The target is a bacterial mRNA interferase, an enzyme that cleaves messenger RNA; the sequence here may cover just one domain. Its binding site combines an exposed proline and neighboring loop residues with a helical surface bearing both charged and nonpolar side chains.

Target sequence: MQRGDIWWASAATPKDPEPGNRQPVLIVQVNAFNRSNIPTVLVATVTSNVDLAEAPGNVQLTRKQSRLPKSSVVDVSRIFTLDRRHLIERVGQIPTKQMTAVEDGLRLTLAL

The starting design is a helical minibinder of 76 residues: NKLDELILELLKNPERKIIQLKKAGDIAQAREKLRLLRKHGNKSIASGKLSDDAKKEVRKIIKEMEEVLGEESDSD

Structure prediction before any mutation:
Amino acid sequence: MQRGDIWWASAATPKDPEPGNRQPVLIVQVNAFNRSNIPTVLVATVTSNVDLAEAPGNVQLTRKQSRLPKSSVVDVSRIFTLDRRHLIERVGQIPTKQMTAVEDGLRLTLAL
Amino acid sequence: NKLDELILELLKNPERKIIQLKKAGDIAQAREKLRLLRKHGNKSIASGKLSDDAKKEVRKIIKEMEEVLGEESDSD
């Protein structure tokens, strides 16, 4: 599990009311934390609602860039902490260019 | 236009930081905030979802901050 990975996560997102629903998340915390024994991970929501690509700071990913079945959007306004045990399956790492765009969206949204 | 209001509000932060960082003599960080301002401002213009007035205002903000930092901007 590394920064820039997309993972399928279960029951971890506040928006998913149903147990057993999976939602993709993007790992945004530093790898020093990922290599540690910290039981949590900081993630951003990934959604197939591509209309959200127009929200400032959000980053659209093609199917090839995300390795997900549909075009998707990293929603930089929806970041949260997740217990690592809710990470079910690794999808893959997004390309560096898209991760840089996510980082810039986080800077905009978090006023950094 | 909800998107108009949102982008103009969000760009106030990098705009303010450019001015503060320049005043503090931290030109390198001020230019980094200008890069952020350009990136998100220009993306919002290209989206086709901003009103013409909001596009004009975003372009104006970018140009003003380019002039503050002495960047080439007279054609933009």
């Amino acid at each position: 599990m590394q920064r820039g990975d997309i993972w399928w996560a279960s029951a971890a997102t506040p928006k998913d009311p149903e147990p057993g629903n999976r939602q993709p998340v993007l790992i945004v915390q530093v790898n020093a934390f990922n290599r540690s024994n910290i039981p949590t991970v900081l993630v951003a929501t990934v959604t197939s609602n591509v209309d959200l690509a127009e929200a400032p700071g959000n980053v659209q990913l093609t199917r090839k860039q995300s390795r997900l079945p549909k075009s998707s959007v990293v929603d930089v306004s929806r970041i949260f902490t997740l217990d690592r045990r809710h990470l079910i399956e690794r999808v893959g790492q997004i390309p560096t260019k898209q991760m840089t765009a996510v980082e810039d969206g986080l800077r905009l949204t978090l006023a950094l | 236009n909800k998107l108009d209001e949102l982008i103009l509000e969000l760009l106030k932060n990098p705009e303010r930081k450019i001015i503060q960082l320049k005043k503090a003599g931290d030109i390198a960080q001020a230019r980094e905030k200008l890069r952020l301002l350009r990136k998100h401002g220009n993306k919002s213009i290209a989206s086709g979802k901003l009103s013409d007035d909001a596009k004009k205002e975003v372009r104006k903000i970018i140009k003003e901050m380019e002039e503050v930092l002495g960047e080439e901007s007279d054609s933009d």

The binder's first helix lies against target P56, while its second runs past target D104, R107 and L108. All structures and binding effects here are computed estimates, untested by experiment. Each round mutates the parent, the best design so far, and is compared with it.

Round 1. What follows from I to M at position 7 and L to S at position 10? Both original residues sit in the first helix against target P56, and L10 also meets target L108.

Prediction: Computed binding is about level, and the parent stays. M7 and S10 keep those contacts, suggesting some tolerance here. Binder L3 trades target P56 for E54, and binder P14 reaches target L108.

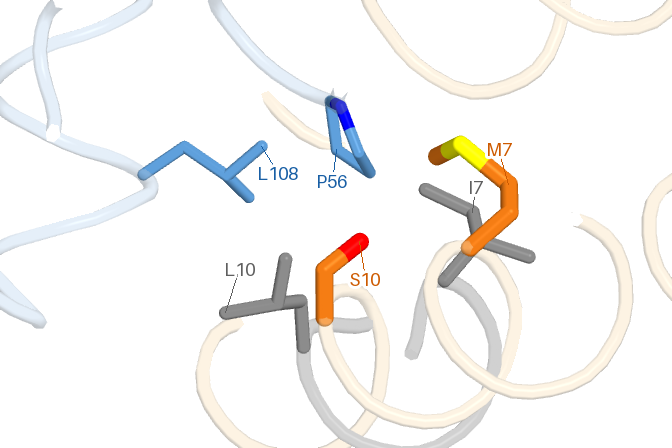
Binder mutations I to M at position 7 and L to S at position 10 are shown near target P56 and L108, with old side chains gray, new ones orange and target residues blue. Dashes in these pictures mark polar contacts in a single prediction; some don't hold up in repeat predictions, and the text doesn't count them.

Round 2. How does the binder fare with L to Y at position 3, H to F at position 40 and E to K at position 67? L3 rests on target P56, and H40, in the second helix, on target D104 and L108. E67, in the third helix, has no steady target contact.

Prediction: This design outperforms the parent in silico and replaces it. F40 keeps the histidine's partners and adds target G57. Y3 only grazes target E54, K67 stays off the interface, and binder K43 loses its hydrogen bond to the target's N58 backbone. A nonpolar ring may suit the surface around L108, though no mutation can be credited alone.

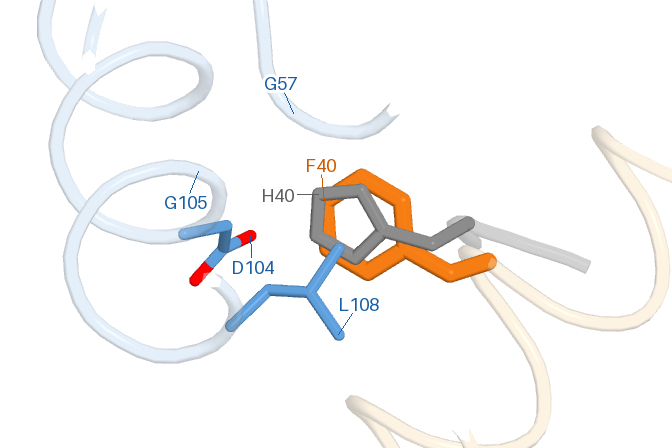
H to F at binder position 40 is shown with target G57, D104, G105 and L108.

Round 3. What about E to Y at position 32 and K to R at position 49? E32, in the second helix, lies near the like charge of target D104. K49, in a loop, forms a salt bridge with target E54.

Prediction: A large predicted loss leaves the parent in place. The binder cannot be positioned reliably, so the cause is unclear. Removing an apparent charge repulsion does not guarantee a gain.

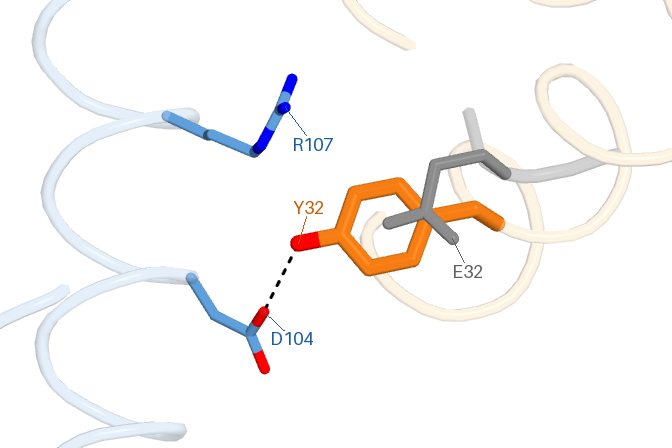
E to Y at binder position 32 is shown with target D104 and R107.

Round 4. Does K to E at position 55 matter? This third-helix lysine makes no lasting contact with the target.

Prediction: Computed binding hardly moves, and the parent is kept. E55 is also clear of the target, which probably explains why the charge reversal is tolerated.

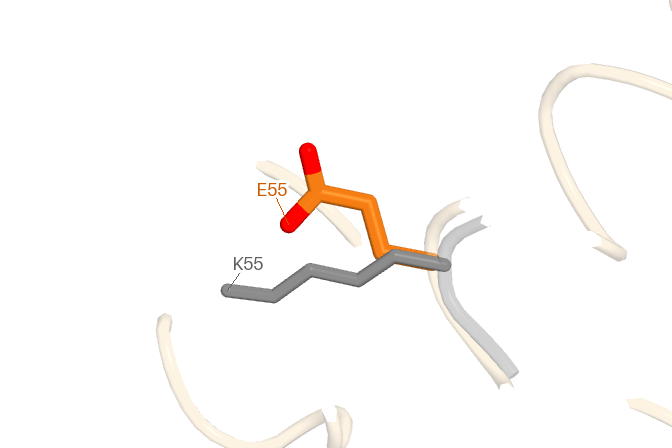
K to E at binder position 55 is shown with no target residue near enough to draw.

Round 5. What does I to L at position 7 do? I7 sits against target P56.

Prediction: The binder is more likely to bind, by the model, and becomes the parent. L7 still meets P56, and binder Y3 now does too. Leucine is the same size as isoleucine but branches farther from the backbone, which may let neighboring side chains settle better around the proline.

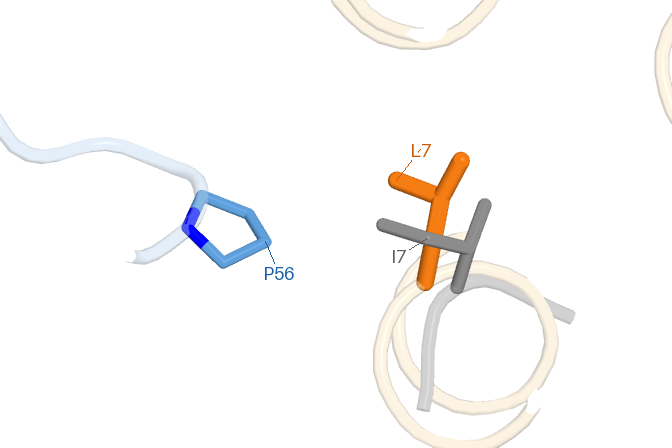
I to L at binder position 7 is shown with target P56.

Round 6. What comes of K to R at position 43 and E to D at position 64? K43, in the second helix, brushes target N58, while E64, in the third, is away from the interface.

Prediction: The design roughly matches the parent in silico and is not adopted. R43 hydrogen-bonds to the target's N58 backbone, and D64 makes no steady contact. The added bond may count for little because water competes for exposed polar groups.

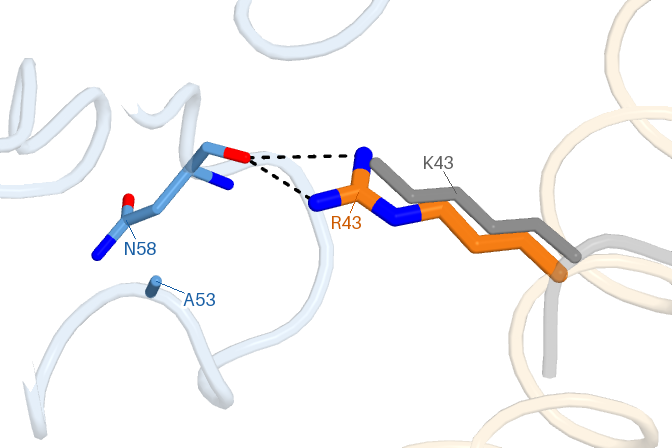
K to R at binder position 43 is shown with target A53 and N58.

Round 7. How do Y to W at position 3 and P to V at position 14 play out? Both are in the first helix, where Y3 lies on target P56 and P14 has no steady target partner.

Prediction: Computed binding goes up sharply, making this the new parent. W3 spans target E54, A55 and P56, V14 lightly touches target L108, and binder N13 loses contact with target A111. Tryptophan's broad ring plausibly covers this stretch better, while replacing proline may steady the helix. Their shares cannot be separated.

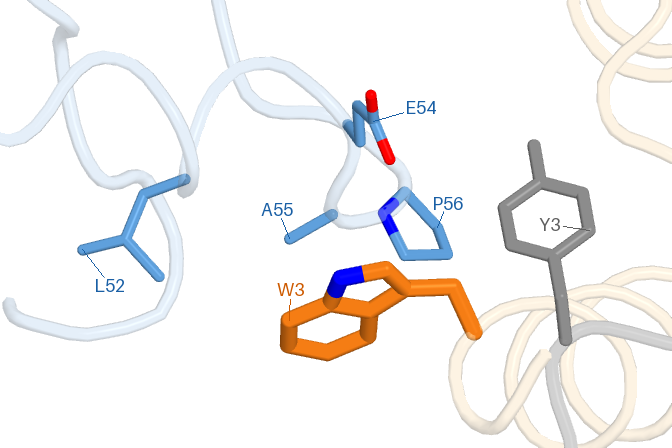
Y to W at binder position 3 is shown with target L52, E54, A55 and P56.

Round 8. What happens with L to I at position 7, K to L at position 33 and F to M at position 40? L7 contacts target P56, and F40 covers target G57, D104 and L108. K33, in the second helix, lies against target L112 and hydrogen-bonds to its backbone.

Prediction: The design underperforms badly in silico, so the parent stands. No dependable bound arrangement emerges. Reversing the earlier change at position 7, removing a hydrogen-bonding side chain and giving up a rigid ring could each contribute.

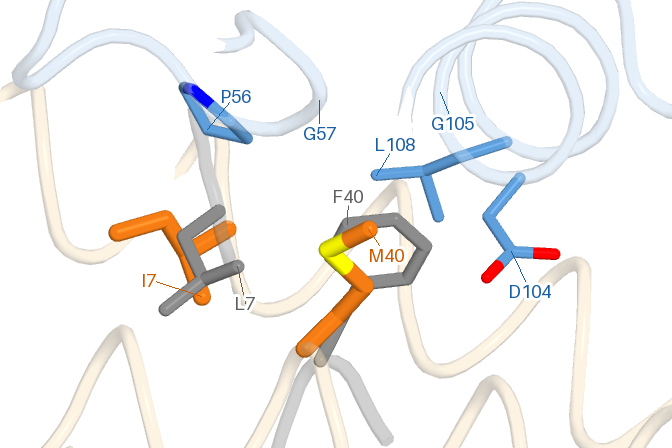
F to M at binder position 40 and L to I at position 7 are shown with target P56, G57, D104, G105 and L108.

Round 9. What is the effect of L to R at position 36, K to R at position 39 and K to H at position 43? Along the second helix, L36 rests on target D104 and R107, K39 forms a salt bridge with D104, and K43 skims target N58.

Prediction: Binding is far less likely, by the model, and the parent remains. The binder's placement is uncertain. R36 might crowd the site or repel target R107, but the other mutations could also matter.

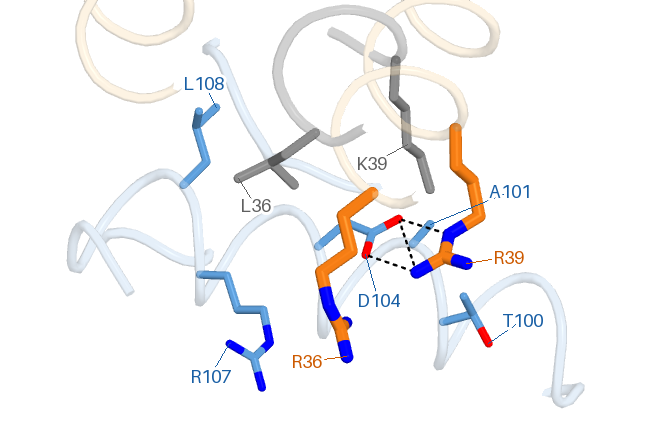
L to R at binder position 36 and K to R at position 39 are shown with target T100, A101, D104, R107 and L108.

Round 10. Where do L to Y at position 6, L to V at position 10 and K to F at position 33 lead? Both leucines touch target P56, L10 also reaches target L108, and K33 bonds to the target's L112 backbone.

Prediction: Computed binding falls steeply, and the mutations are dropped. With no trustworthy model of the complex, one can only suspect a poorer fit around P56 or the cost of phenylalanine's inability to replace the lysine's hydrogen bond.

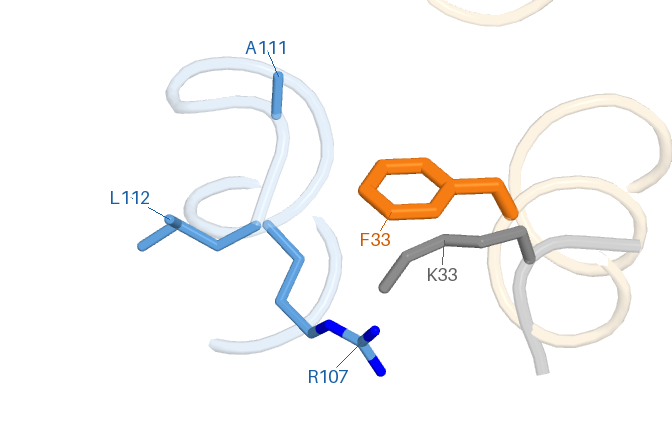
K to F at binder position 33 is shown with target R107, A111 and L112.

Round 11. What if K to F at position 33 comes with R to V at position 35 and K to R at position 49? K33 engages target L112, and K49 now only grazes target E54. R35, in the second helix, forms a salt bridge with target D104 near the like charge of target R107.

Prediction: The predicted loss is large, and the parent holds. F33 lies against target A111 and L112 without the hydrogen bond, V35 has no steady partner, and R49 rests on E54. Binder E32 leaves the vicinity of D104. The new packing apparently cannot make up for the lost polar links.

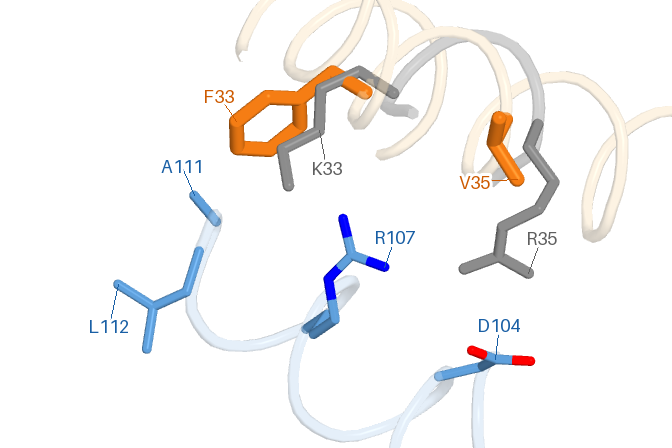
K to F at binder position 33 and R to V at position 35 are shown with target D104, R107, A111 and L112.

Round 12. What results from L to I at position 7 and R to K at position 35? L7 sits on target P56, and R35 pairs with target D104.

Prediction: This pair greatly underperforms the parent in silico and is set aside. I7 makes only faint contact with P56, K35 has no steady partner, and binder E32 is no longer near D104. Positive charge alone seems insufficient for this salt bridge, perhaps because lysine lacks arginine's reach, though I7 may share the blame.

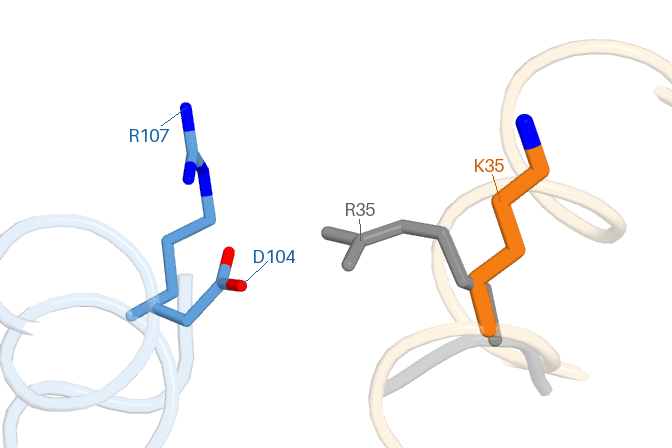
R to K at binder position 35 is shown with target D104 and R107.

Round 13. How does the second helix respond to K to L at position 33, F to A at position 40 and K to L at position 43? K33 bonds to target L112, F40 spans target G57, D104 and L108, and K43 brushes target N58.

Prediction: Computed binding goes down heavily, leaving the parent unchanged. L33 and A40 retain only glancing contacts with L112 and L108 respectively, L43 has no steady partner, and binder E32 moves away from D104. Alanine probably leaves a gap where the ring sat, compounding the lost hydrogen bond.

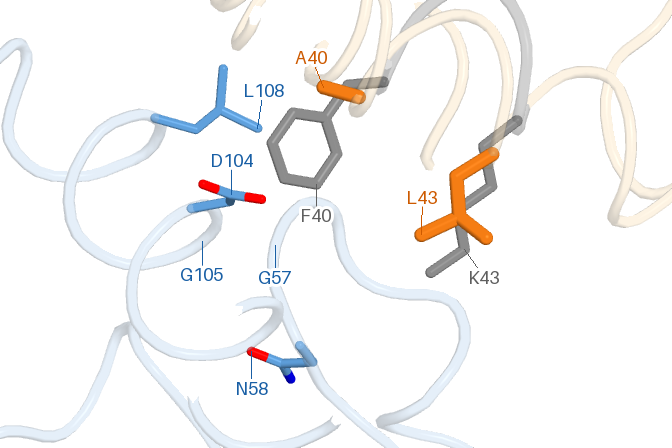
F to A at binder position 40 and K to L at position 43 are shown with target G57, N58, D104, G105 and L108.

Round 14. What about L to V at position 6, L to D at position 36 and K to V at position 39? L6 touches target P56, L36 lies on target D104 and R107, and K39 pairs with D104.

Prediction: By the model, this binder is much less likely to bind, and it is not kept. Its position on the target is unresolved. Swapping a positive partner of D104 for valine while adding a negative charge nearby is a plausible cause.

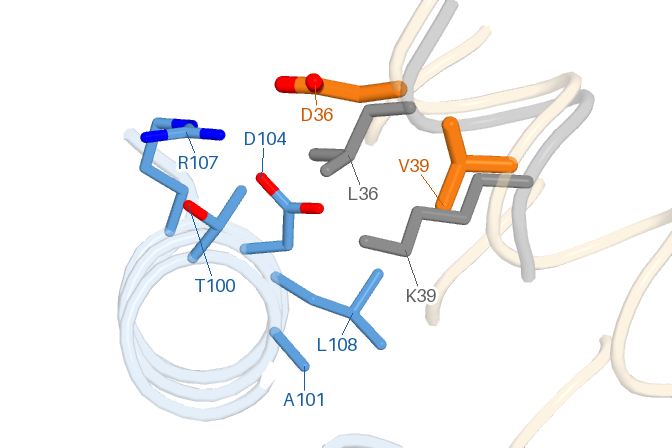
L to D at binder position 36 and K to V at position 39 are shown with target T100, A101, D104, R107 and L108.

Round 15. What follows from W to Y at position 3, L to V at position 7 and E to D at position 64? W3 covers target E54, A55 and P56, L7 joins it on P56, and E64 lies outside the interface.

Prediction: The result is a large predicted loss, so the parent continues. Y3 just reaches E54, V7 scarcely meets P56, and D64 stays clear. Since D64 was tolerated in round 6, the smaller side chains near the proline are the likelier cause.

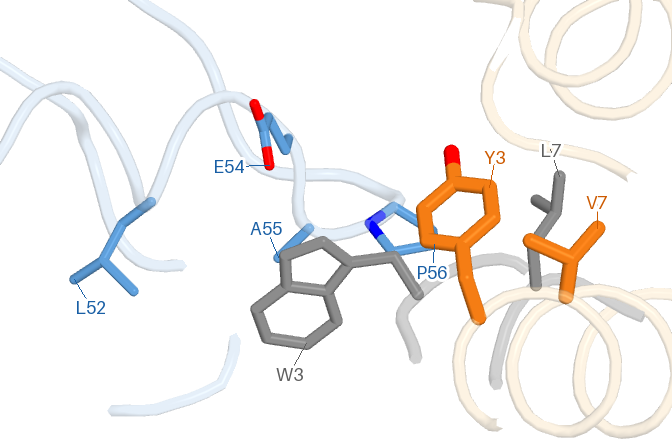
W to Y at binder position 3 and L to V at position 7 are shown with target L52, E54, A55 and P56.

Round 16. What does L to D at position 36 do alone? L36 lies against target D104 and R107.

Prediction: Computed binding drops sharply, and the parent is retained. D36 forms a salt bridge with R107 but sits near the like charge of D104. Binder R35 loses its bridge to D104 and its proximity to R107, and binder E32 also leaves D104. Repulsion and lost nonpolar packing probably outweigh the new ion pair.

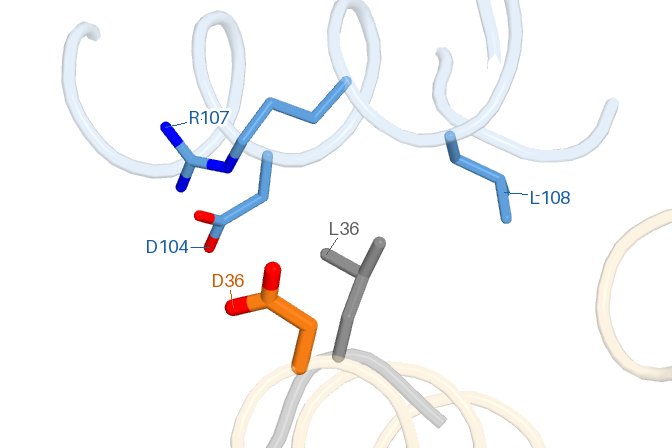
L to D at binder position 36 is shown with target D104, R107 and L108.

Round 17. What does L to F at position 7 do? L7 shares target P56 with binder W3, L6 and L10.

Prediction: The mutant underperforms by a wide margin in silico, and the parent stays. F7 contacts P56, but W3 no longer does. The bulkier ring seems to displace its neighbor from the proline.

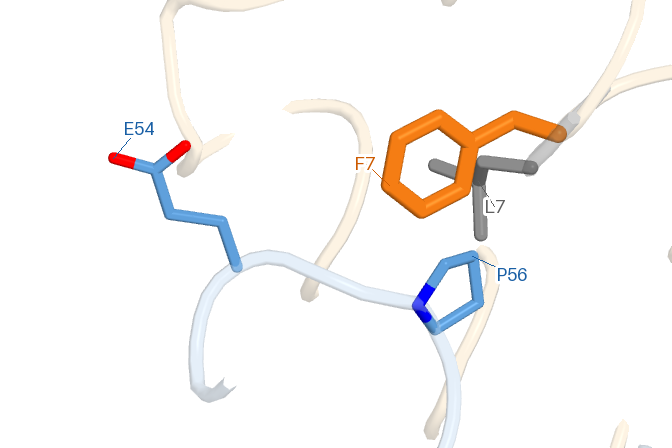
L to F at binder position 7 is shown with target E54 and P56.

The best design overall comes from round 7 and carries W3, L7, V14, F40 and K67. It far outperforms the starting design in silico, and its interface is predicted with confidence.

Its sequence is: NKWDELLLELLKNVERKIIQLKKAGDIAQAREKLRLLRKFGNKSIASGKLSDDAKKEVRKIIKEMEKVLGEESDSD

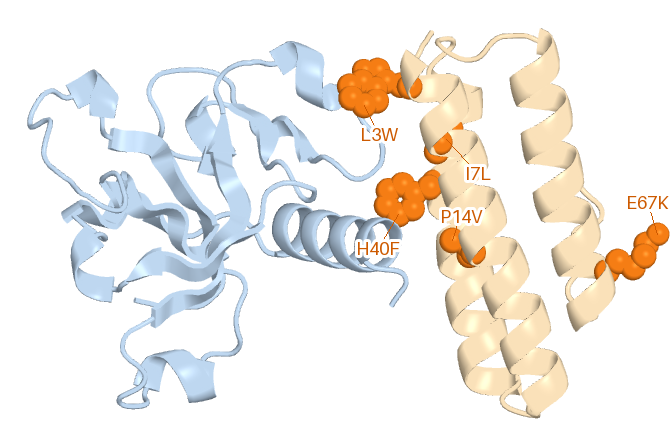
The whole final complex shows the target in pale blue and the binder in pale orange, with side chains that differ from the start as orange spheres.

The predictions favor a close nonpolar fit around target P56, supplied by binder W3, L6, L7 and L10. Position 3 appears to want a broad aromatic ring. Position 7 does best with leucine, which beats both isoleucine and phenylalanine in single mutations. Position 10 may be more forgiving, since serine is tolerated there alongside M7.

On the second helix, the predictions favor uncharged L36 against target D104 and R107, and aromatic F40 across target G57, D104 and L108. Around them, binder R35 and K39 form salt bridges with D104, and K33 hydrogen-bonds to the target's L112 backbone. The evidence for F40 and these polar residues comes only from combined mutations. Changes at binder positions 55 and 64, away from the target, seem to matter little.

For predicted binding, avoid shrinking or crowding the cluster around P56, placing an acid at position 36, or stripping away the polar partners of D104 and L112. An added hydrogen bond or salt bridge brings no automatic gain.